# Substitutions in a minibinder against an acyl-CoA thioester hydrolase

The target is an acyl-CoA thioester hydrolase from Streptosporangiales.

Target sequence: MVESTPPDGTPPDGTPPERTPPERHIFPRAVRFGDIDSQGHVNNVRFLDYLEDARFGMLSLDPYVAGDEPFKGLVVTRHEIDYRRPLGFRAQPVRVETWVTEIRAVRFTLQYEIRDDEGLYVTAKSVMAAFDVERAAPRRLTENELTILKRYAAE

Starting binder sequence: SEKIEKKIEEKIEDFFDVVELQVKFLEEEVKGAKDPEEARKIIEDRKPAYAEVLFDFIKELVELMLQQ

Computed backbone of the complex, before any changes:
Amino acid sequence: MVESTPPDGTPPDGTPPERTPPERHIFPRAVRFGDIDSQGHVNNVRFLDYLEDARFGMLSLDPYVAGDEPFKGLVVTRHEIDYRRPLGFRAQPVRVETWVTEIRAVRFTLQYEIRDDEGLYVTAKSVMAAFDVERAAPRRLTENELTILKRYAAE
Amino acid sequence: SEKIEKKIEEKIEDFFDVVELQVKFLEEEVKGAKDPEEARKIIEDRKPAYAEVLFDFIKELVELMLQQ
């Protein structure tokens, strides 16, 4: 892998890269005192809240501020979370960086990193399903929703 | 025609993805039912929304097949 990709990301023979890396949504998230367990670290279960807050920012708040429709109902069907490094209390927020790795007609997959300039604390994945809350049924992603997701997906 | 065939294949994958999701969601909901009567009522109440979404994919698939 390393030999097939030069250090600066340029192929050796000038061949262009196959894909443009995805834009990441950046959500600064405060580490709250209430998140901290008796060992001085963010309790692992609290990281689900960090992911949820980042999703709300990406899929609801940012579109609302931009004058677009927010995402309609969604449900999480699966999380995968890897705890890489303990996250201690600090005054400075961490970044939750989120991007899209798969888009289907009724579901999509999010990838996350919770990090700062010092390190990578958590990596995660969420499988999201489009859901019609009023009818309590799966639904298709709308064209607006697909447009928003594609902003954060690789080309 | 290669473009249409690829679109058909993608739509077939989407169709099965929808079916899998529908079965998963409905199964979980009926597991929460107190008794078989409530389970049957849940299924009947969800039927229009489930059928509508599924039929939309079937219609789109048939329309793509007619373009071949």

All structures and changes in binding described here are computational predictions, not laboratory measurements.

## Trial 1: D14S and F57E

Substituting D14S and F57E in the starting binder is expected to help. In helix 2, F57 lies against the target's A105, V106 and R140, whereas glutamate forms a salt bridge with R140. Binder residues V53 and D56 also come to rest against that arginine. In helix 1, D14S gives up a salt bridge with the target's R104 and only grazes A105. The new charge pairing plausibly outweighs the losses, although neither substitution is tested alone. This variant becomes the working design.

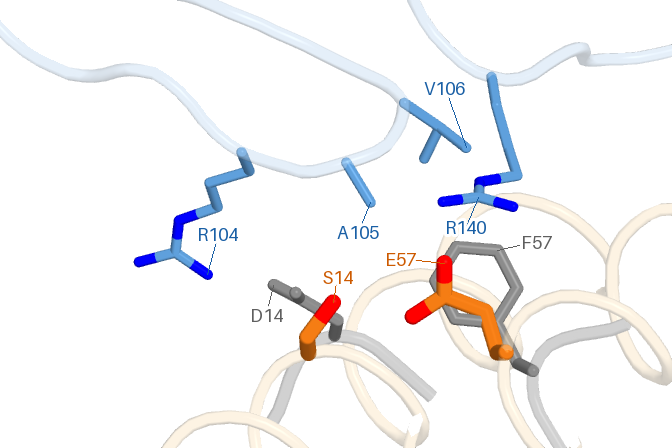
F57E and D14S near target residues R104, A105, V106 and R140, with old side chains in gray, new ones in orange and the target's residues in blue. The close-ups each come from a single predicted structure, whose polar contacts are dashed; the description keeps to bonds found in a majority of the models.

## Trial 2: E29Q and D56E

E29Q with D56E is expected to make little difference. E29, in helix 1, brushes the target's A136, and glutamine adds a hydrogen bond to that residue's backbone. Position 56 rests against the target's R140 with either acid. An extra hydrogen bond need not bring a net gain, and the working design stays as it is.

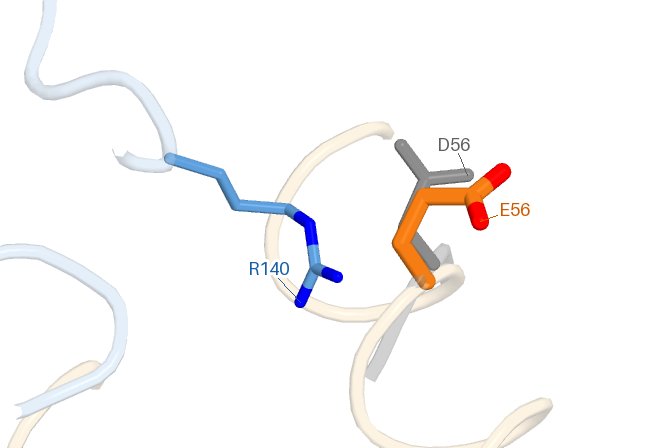
D56E beside the target's R140.

## Trial 3: F25A and Y50Q

Together, F25A and Y50Q are expected to hurt greatly. The binder's F25 covers a largely nonpolar patch formed by the target's V75, T77, A129, F131 and P138, while Y50 lies over A137 and P138 from helix 2. The variant cannot be placed reliably on the target, so its contacts are unknown. Removing both aromatic rings probably strips away much of the hydrophobic contact. The pair is discarded.

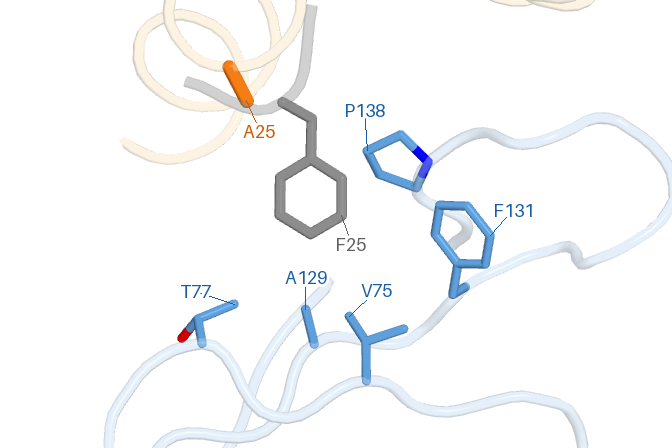
F25A, overlaid on the earlier pose, with target residues V75, T77, A129, F131 and P138.

## Trial 4: E20R and Q22V

The helix 1 substitutions E20R and Q22V are expected to hurt badly. E20 forms a salt bridge with the target's R107, and Q22 lightly touches its P138. No dependable binding arrangement emerges for the variant. Arginine could turn the attraction to R107 into repulsion, while valine is less suited to a helix than glutamine. Neither is kept.

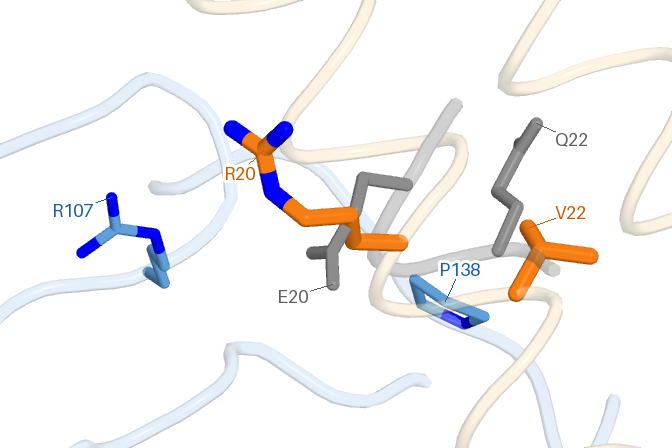
Q22V and E20R near the target's R107 and P138.

## Trial 5: P48Q and E60S

Introducing P48Q and E60S into helix 2 is expected to hurt severely. P48 makes only glancing contact with the target's R135, but E60 forms a salt bridge with its R140. The variant's position on the target is uncertain. Losing that charge pair is a plausible cause, though replacing proline may also alter the helix. The working design is unchanged.

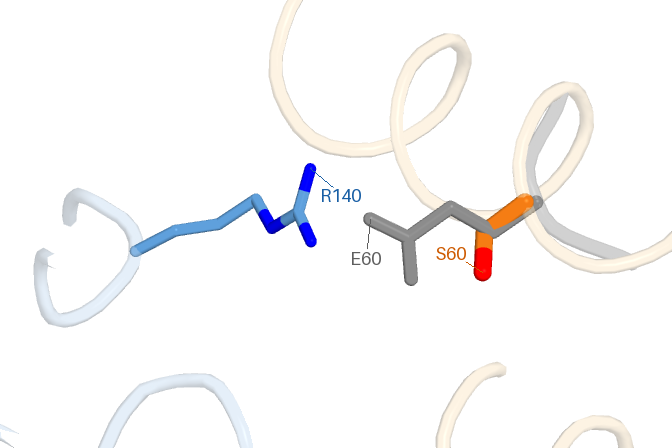
E60S, superimposed on the earlier pose, beside the target's R140.

## Trial 6: D17Q and E52G

D17Q and E52G are expected to hurt by a wide margin. The binder's D17 touches the target's R104 and pairs with R107, while its E52 pairs with R135. Both substitutions remove a negative charge facing an arginine, and glycine may also loosen helix 2. Either effect could explain why no trustworthy complex is predicted. Both are dropped.

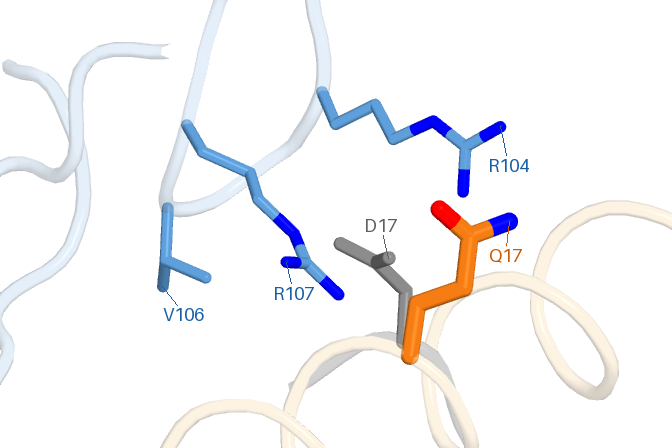
D17Q, overlaid on the earlier pose, with the target's R104, V106 and R107.

## Trial 7: S14D, D17E, K24E and A49G

The combination of S14D, D17E, K24E and A49G is expected to help. Aspartate returns to position 14 and now meets the target's A105 and R140. The longer acid at position 17 switches its salt bridge from the target's R107 to R104, hydrogen bonds to the backbone of A105 and lies against A105 and V106. R107 pairs instead with the binder's E24, where lysine had no consistent contact. A49G reduces contact with the target's R135, leaving a light touch there and at A137.

Elsewhere, the binder's Q22 gains a hydrogen bond to the backbone of target P138, and V18 reaches R140. The binder's E20 and L21 lose contact with R107, and its R46 loses a hydrogen bond to the backbone of A136. The acids of helix 1 appear better matched to the target's arginines, but no single substitution can take the credit. All four enter the working design.

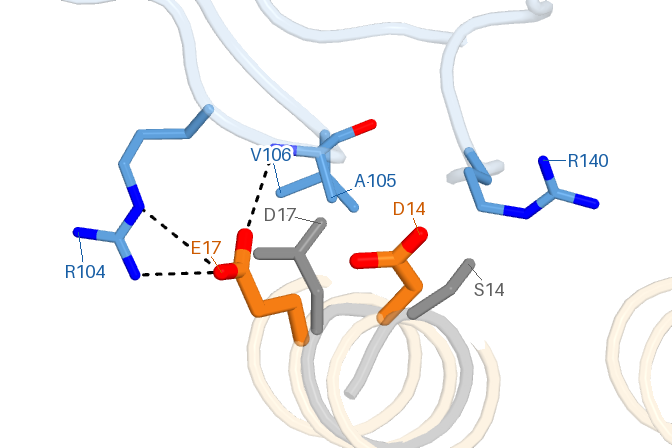
D17E and S14D near the target's R104, A105, V106 and R140, with the old binder laid onto the new pose.

## Trial 8: E17D and Q22K

Pairing E17D with Q22K is expected to hurt greatly. E17 engages the target's R104 and the backbone of A105, and Q22 bonds to the backbone of P138. The variant finds no reliable placement. Aspartate may be too short for these contacts, but earlier designs accommodate it, so suspicion also falls on lysine, which brings positive charge to an arginine-rich surface. E17 and Q22 stay.

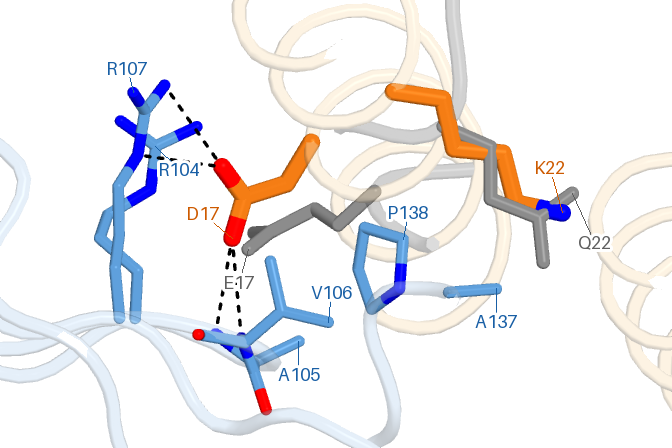
E17D and Q22K with target residues R104 to R107, A137 and P138.

## Trial 9: F25I and Y50L

F25I and Y50L are expected to hurt substantially, and the modelled complex becomes unreliable. Both positions remain hydrophobic, yet branched aliphatic side chains lack the broad, flat faces that F25 and Y50 present around the target's P138. Shape and size therefore seem to matter at one or both sites. The working design keeps its rings.

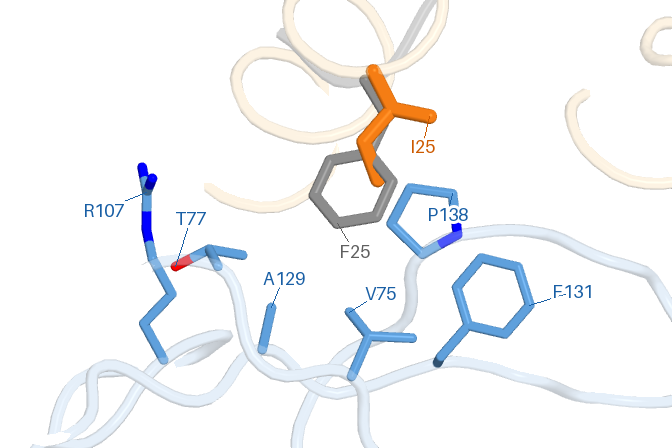
F25I with target residues V75, T77, R107, A129, F131 and P138.

## Trial 10: D14S and Y50S

With D14S and Y50S, the change is expected to hurt badly. D14 contacts the target's A105 and R140, and Y50 covers its A137 and P138. No credible binding geometry is found for the variant. Because serine at position 14 is tolerated in trial 1, losing the tyrosine is the likelier cause, although the surrounding residues have since changed. Neither substitution is retained.

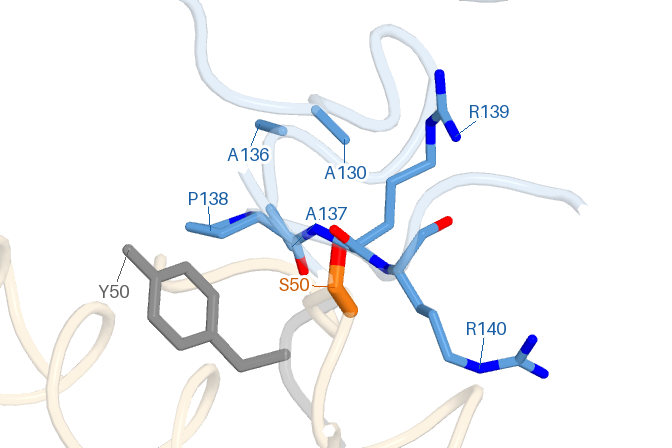
Y50S, superimposed on the earlier pose, with the target's A130 and A136 to R140.

## Trial 11: E17W, E24K, F25L and E60I

Combining E17W, E24K, F25L and E60I is expected to hurt severely. The three glutamates supply salt bridges to the target's R104, R107 and R140, respectively, and none of their replacements is acidic. Leucine also offers the nonpolar patch less surface than F25. With so much changed and no dependable model of the complex, the causes cannot be separated. The set is discarded.

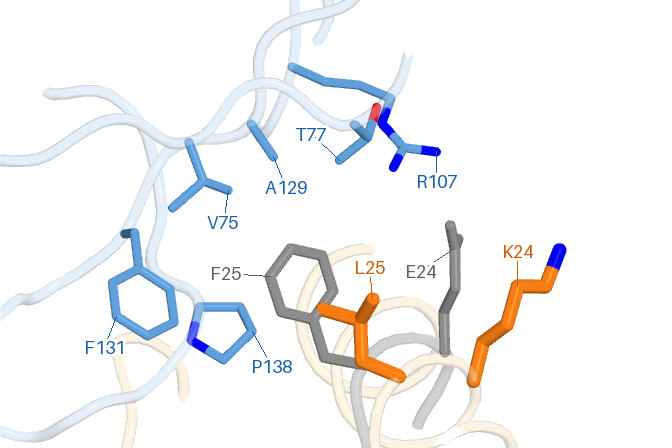
F25L and E24K, overlaid on the earlier pose, with the target's V75, T77, R107, A129, F131 and P138.

## Trial 12: L21G, Q22H, Y50Q and E52K

L21G, Q22H, Y50Q and E52K are together expected to hurt greatly. The binder's L21 nestles against the target's V106, A129 and P138, and Q22 and Y50 also meet P138. Changing all three probably undermines the fit around this proline, while E52K puts a positive charge where an acid pairs with the target's R135. How the variant would sit is unresolved, and the working design stands.

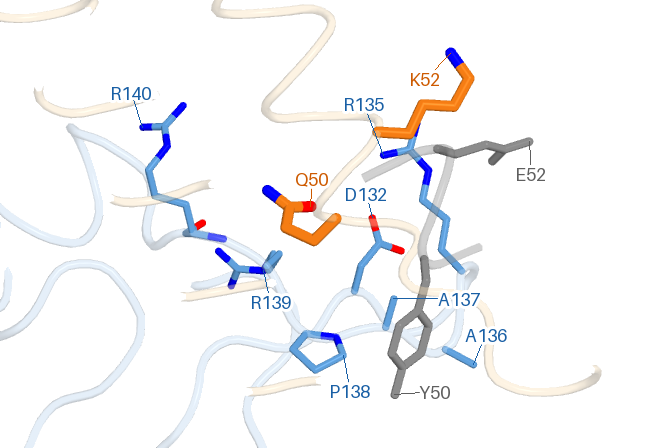
Y50Q and E52K, overlaid on the earlier pose, with the target's D132 and R135 to R140.

## Trial 13: K11R and L66E

K11R with L66E is expected to help. In helix 1, K11 sits near the like charge of the target's R140. Arginine keeps that proximity but also makes direct contact, perhaps because flat guanidinium groups can stack despite their charge. Position 66, in helix 2, has no consistent target contact either way, though glutamate makes the binder more negative. The contacts do not settle which change matters, and both join the working design.

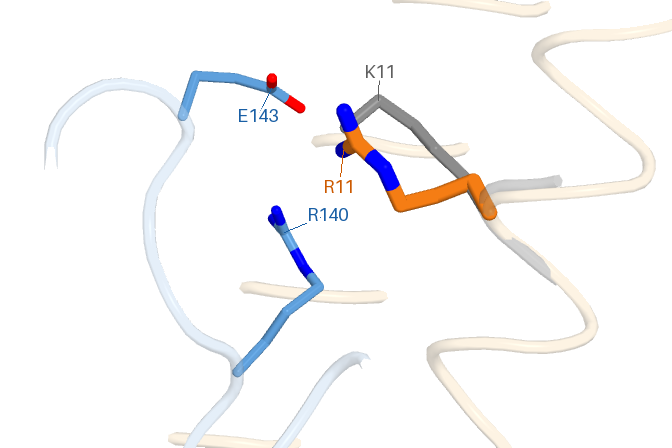
K11R near the target's R140 and E143.

## Trial 14: R11F, F25N, D56Q and E57P

The substitutions R11F, F25N, D56Q and E57P are expected to hurt badly. In the working design, R11 touches the target's R140, while D56 and E57 form salt bridges with R135 and R140, respectively. The variant removes both acids, offers polar asparagine to the nonpolar patch and puts proline within helix 2. Any of these could account for the lack of a reliable complex, and none is carried forward.

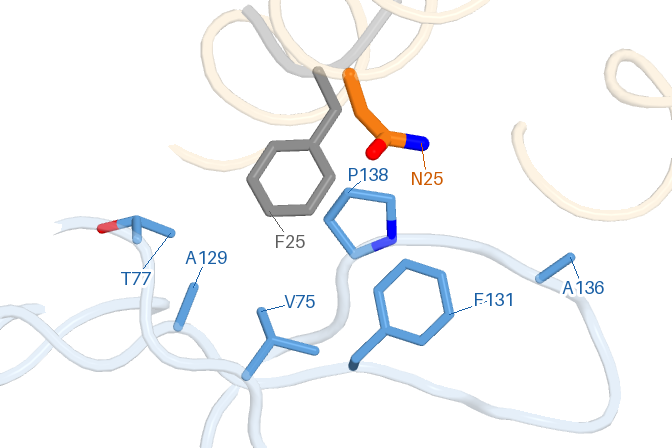
F25N with target residues V75, T77, A129, F131, A136 and P138.

## Trial 15: V18L and D35N

V18L and D35N are expected to leave binding about the same. At position 18, leucine keeps contact with the target's V106 and R139 but exchanges R140 for P138, and the binder's E17 loses some contact with A105. Position 35, in the binder's loop, stays clear of the target. The larger side chain seems only to redistribute contacts, so the working design is unchanged.

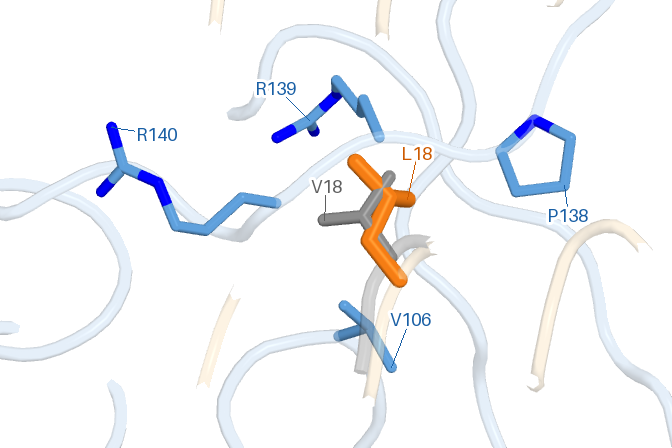
V18L among the target's V106, P138, R139 and R140.

## Trial 16: D56E and E57Q

Making D56E and E57Q is expected to hurt. Q57 still touches the target's R140 but cannot form a salt bridge. E56 keeps the pairing with R135, yet approaches the like charge of the target's D132. New contacts from the binder's R11 to target E143, a salt bridge, and from V53 to D132 apparently do not compensate. D56E appears harmless in trial 2, which points toward E57Q, although position 56 faces a different arginine there. Both are rejected.

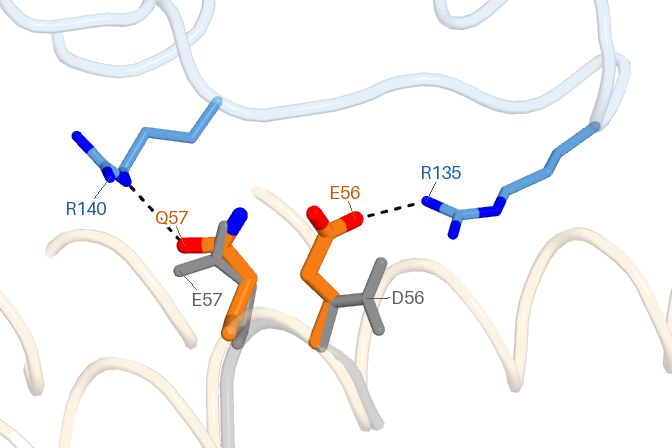
E57Q and D56E beside the target's R135 and R140.

## The final design

The best design overall comes from trial 13. It carries K11R, D17E, K24E, A49G, F57E and L66E, with D14 restored. Its interface is modelled with confidence, and it is predicted to bind far better than the starting design.

Final binder sequence: SEKIEKKIEERIEDFFEVVELQVEFLEEEVKGAKDPEEARKIIEDRKPGYAEVLFDEIKELVELMEQQ

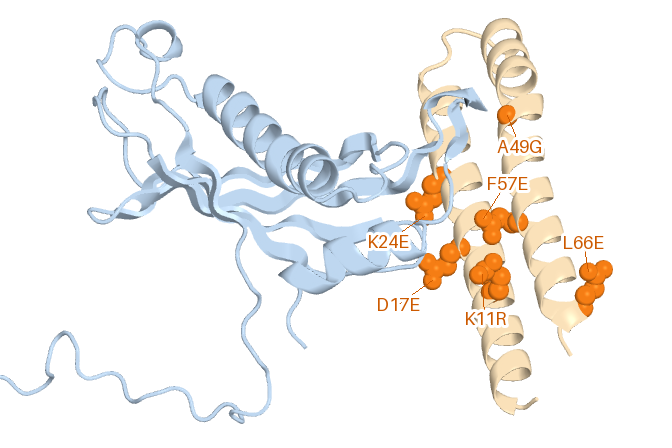
The final complex, with the target in pale blue, the binder in pale orange and side chains that differ from the start as orange spheres.

## What the target wants from a binder

The predictions favor a hydrophobic center bordered by acids. Aromatic rings at binder positions 25 and 50, supported by leucine at 21 and valine or leucine at 18, cover the target surface around V106, A129, F131 and P138. Glutamine at 22 adds a hydrogen bond to the backbone of P138.

Around that center, the favored design matches the target's arginines with carboxylates: binder E17 for R104, E24 for R107, E52 and D56 for R135, and E57 and E60 for R140. Arginine at binder position 11 is an exception, accepted beside R140 despite its charge.

The predictions argue against smaller or nonaromatic residues at 25 and 50, replacing Q22, neutralizing or reversing the acids at 52, 57 and 60, and placing glycine or proline at the main helical contact positions. Because every trial changes several residues, these preferences are firmer as a pattern than as rules for any single position.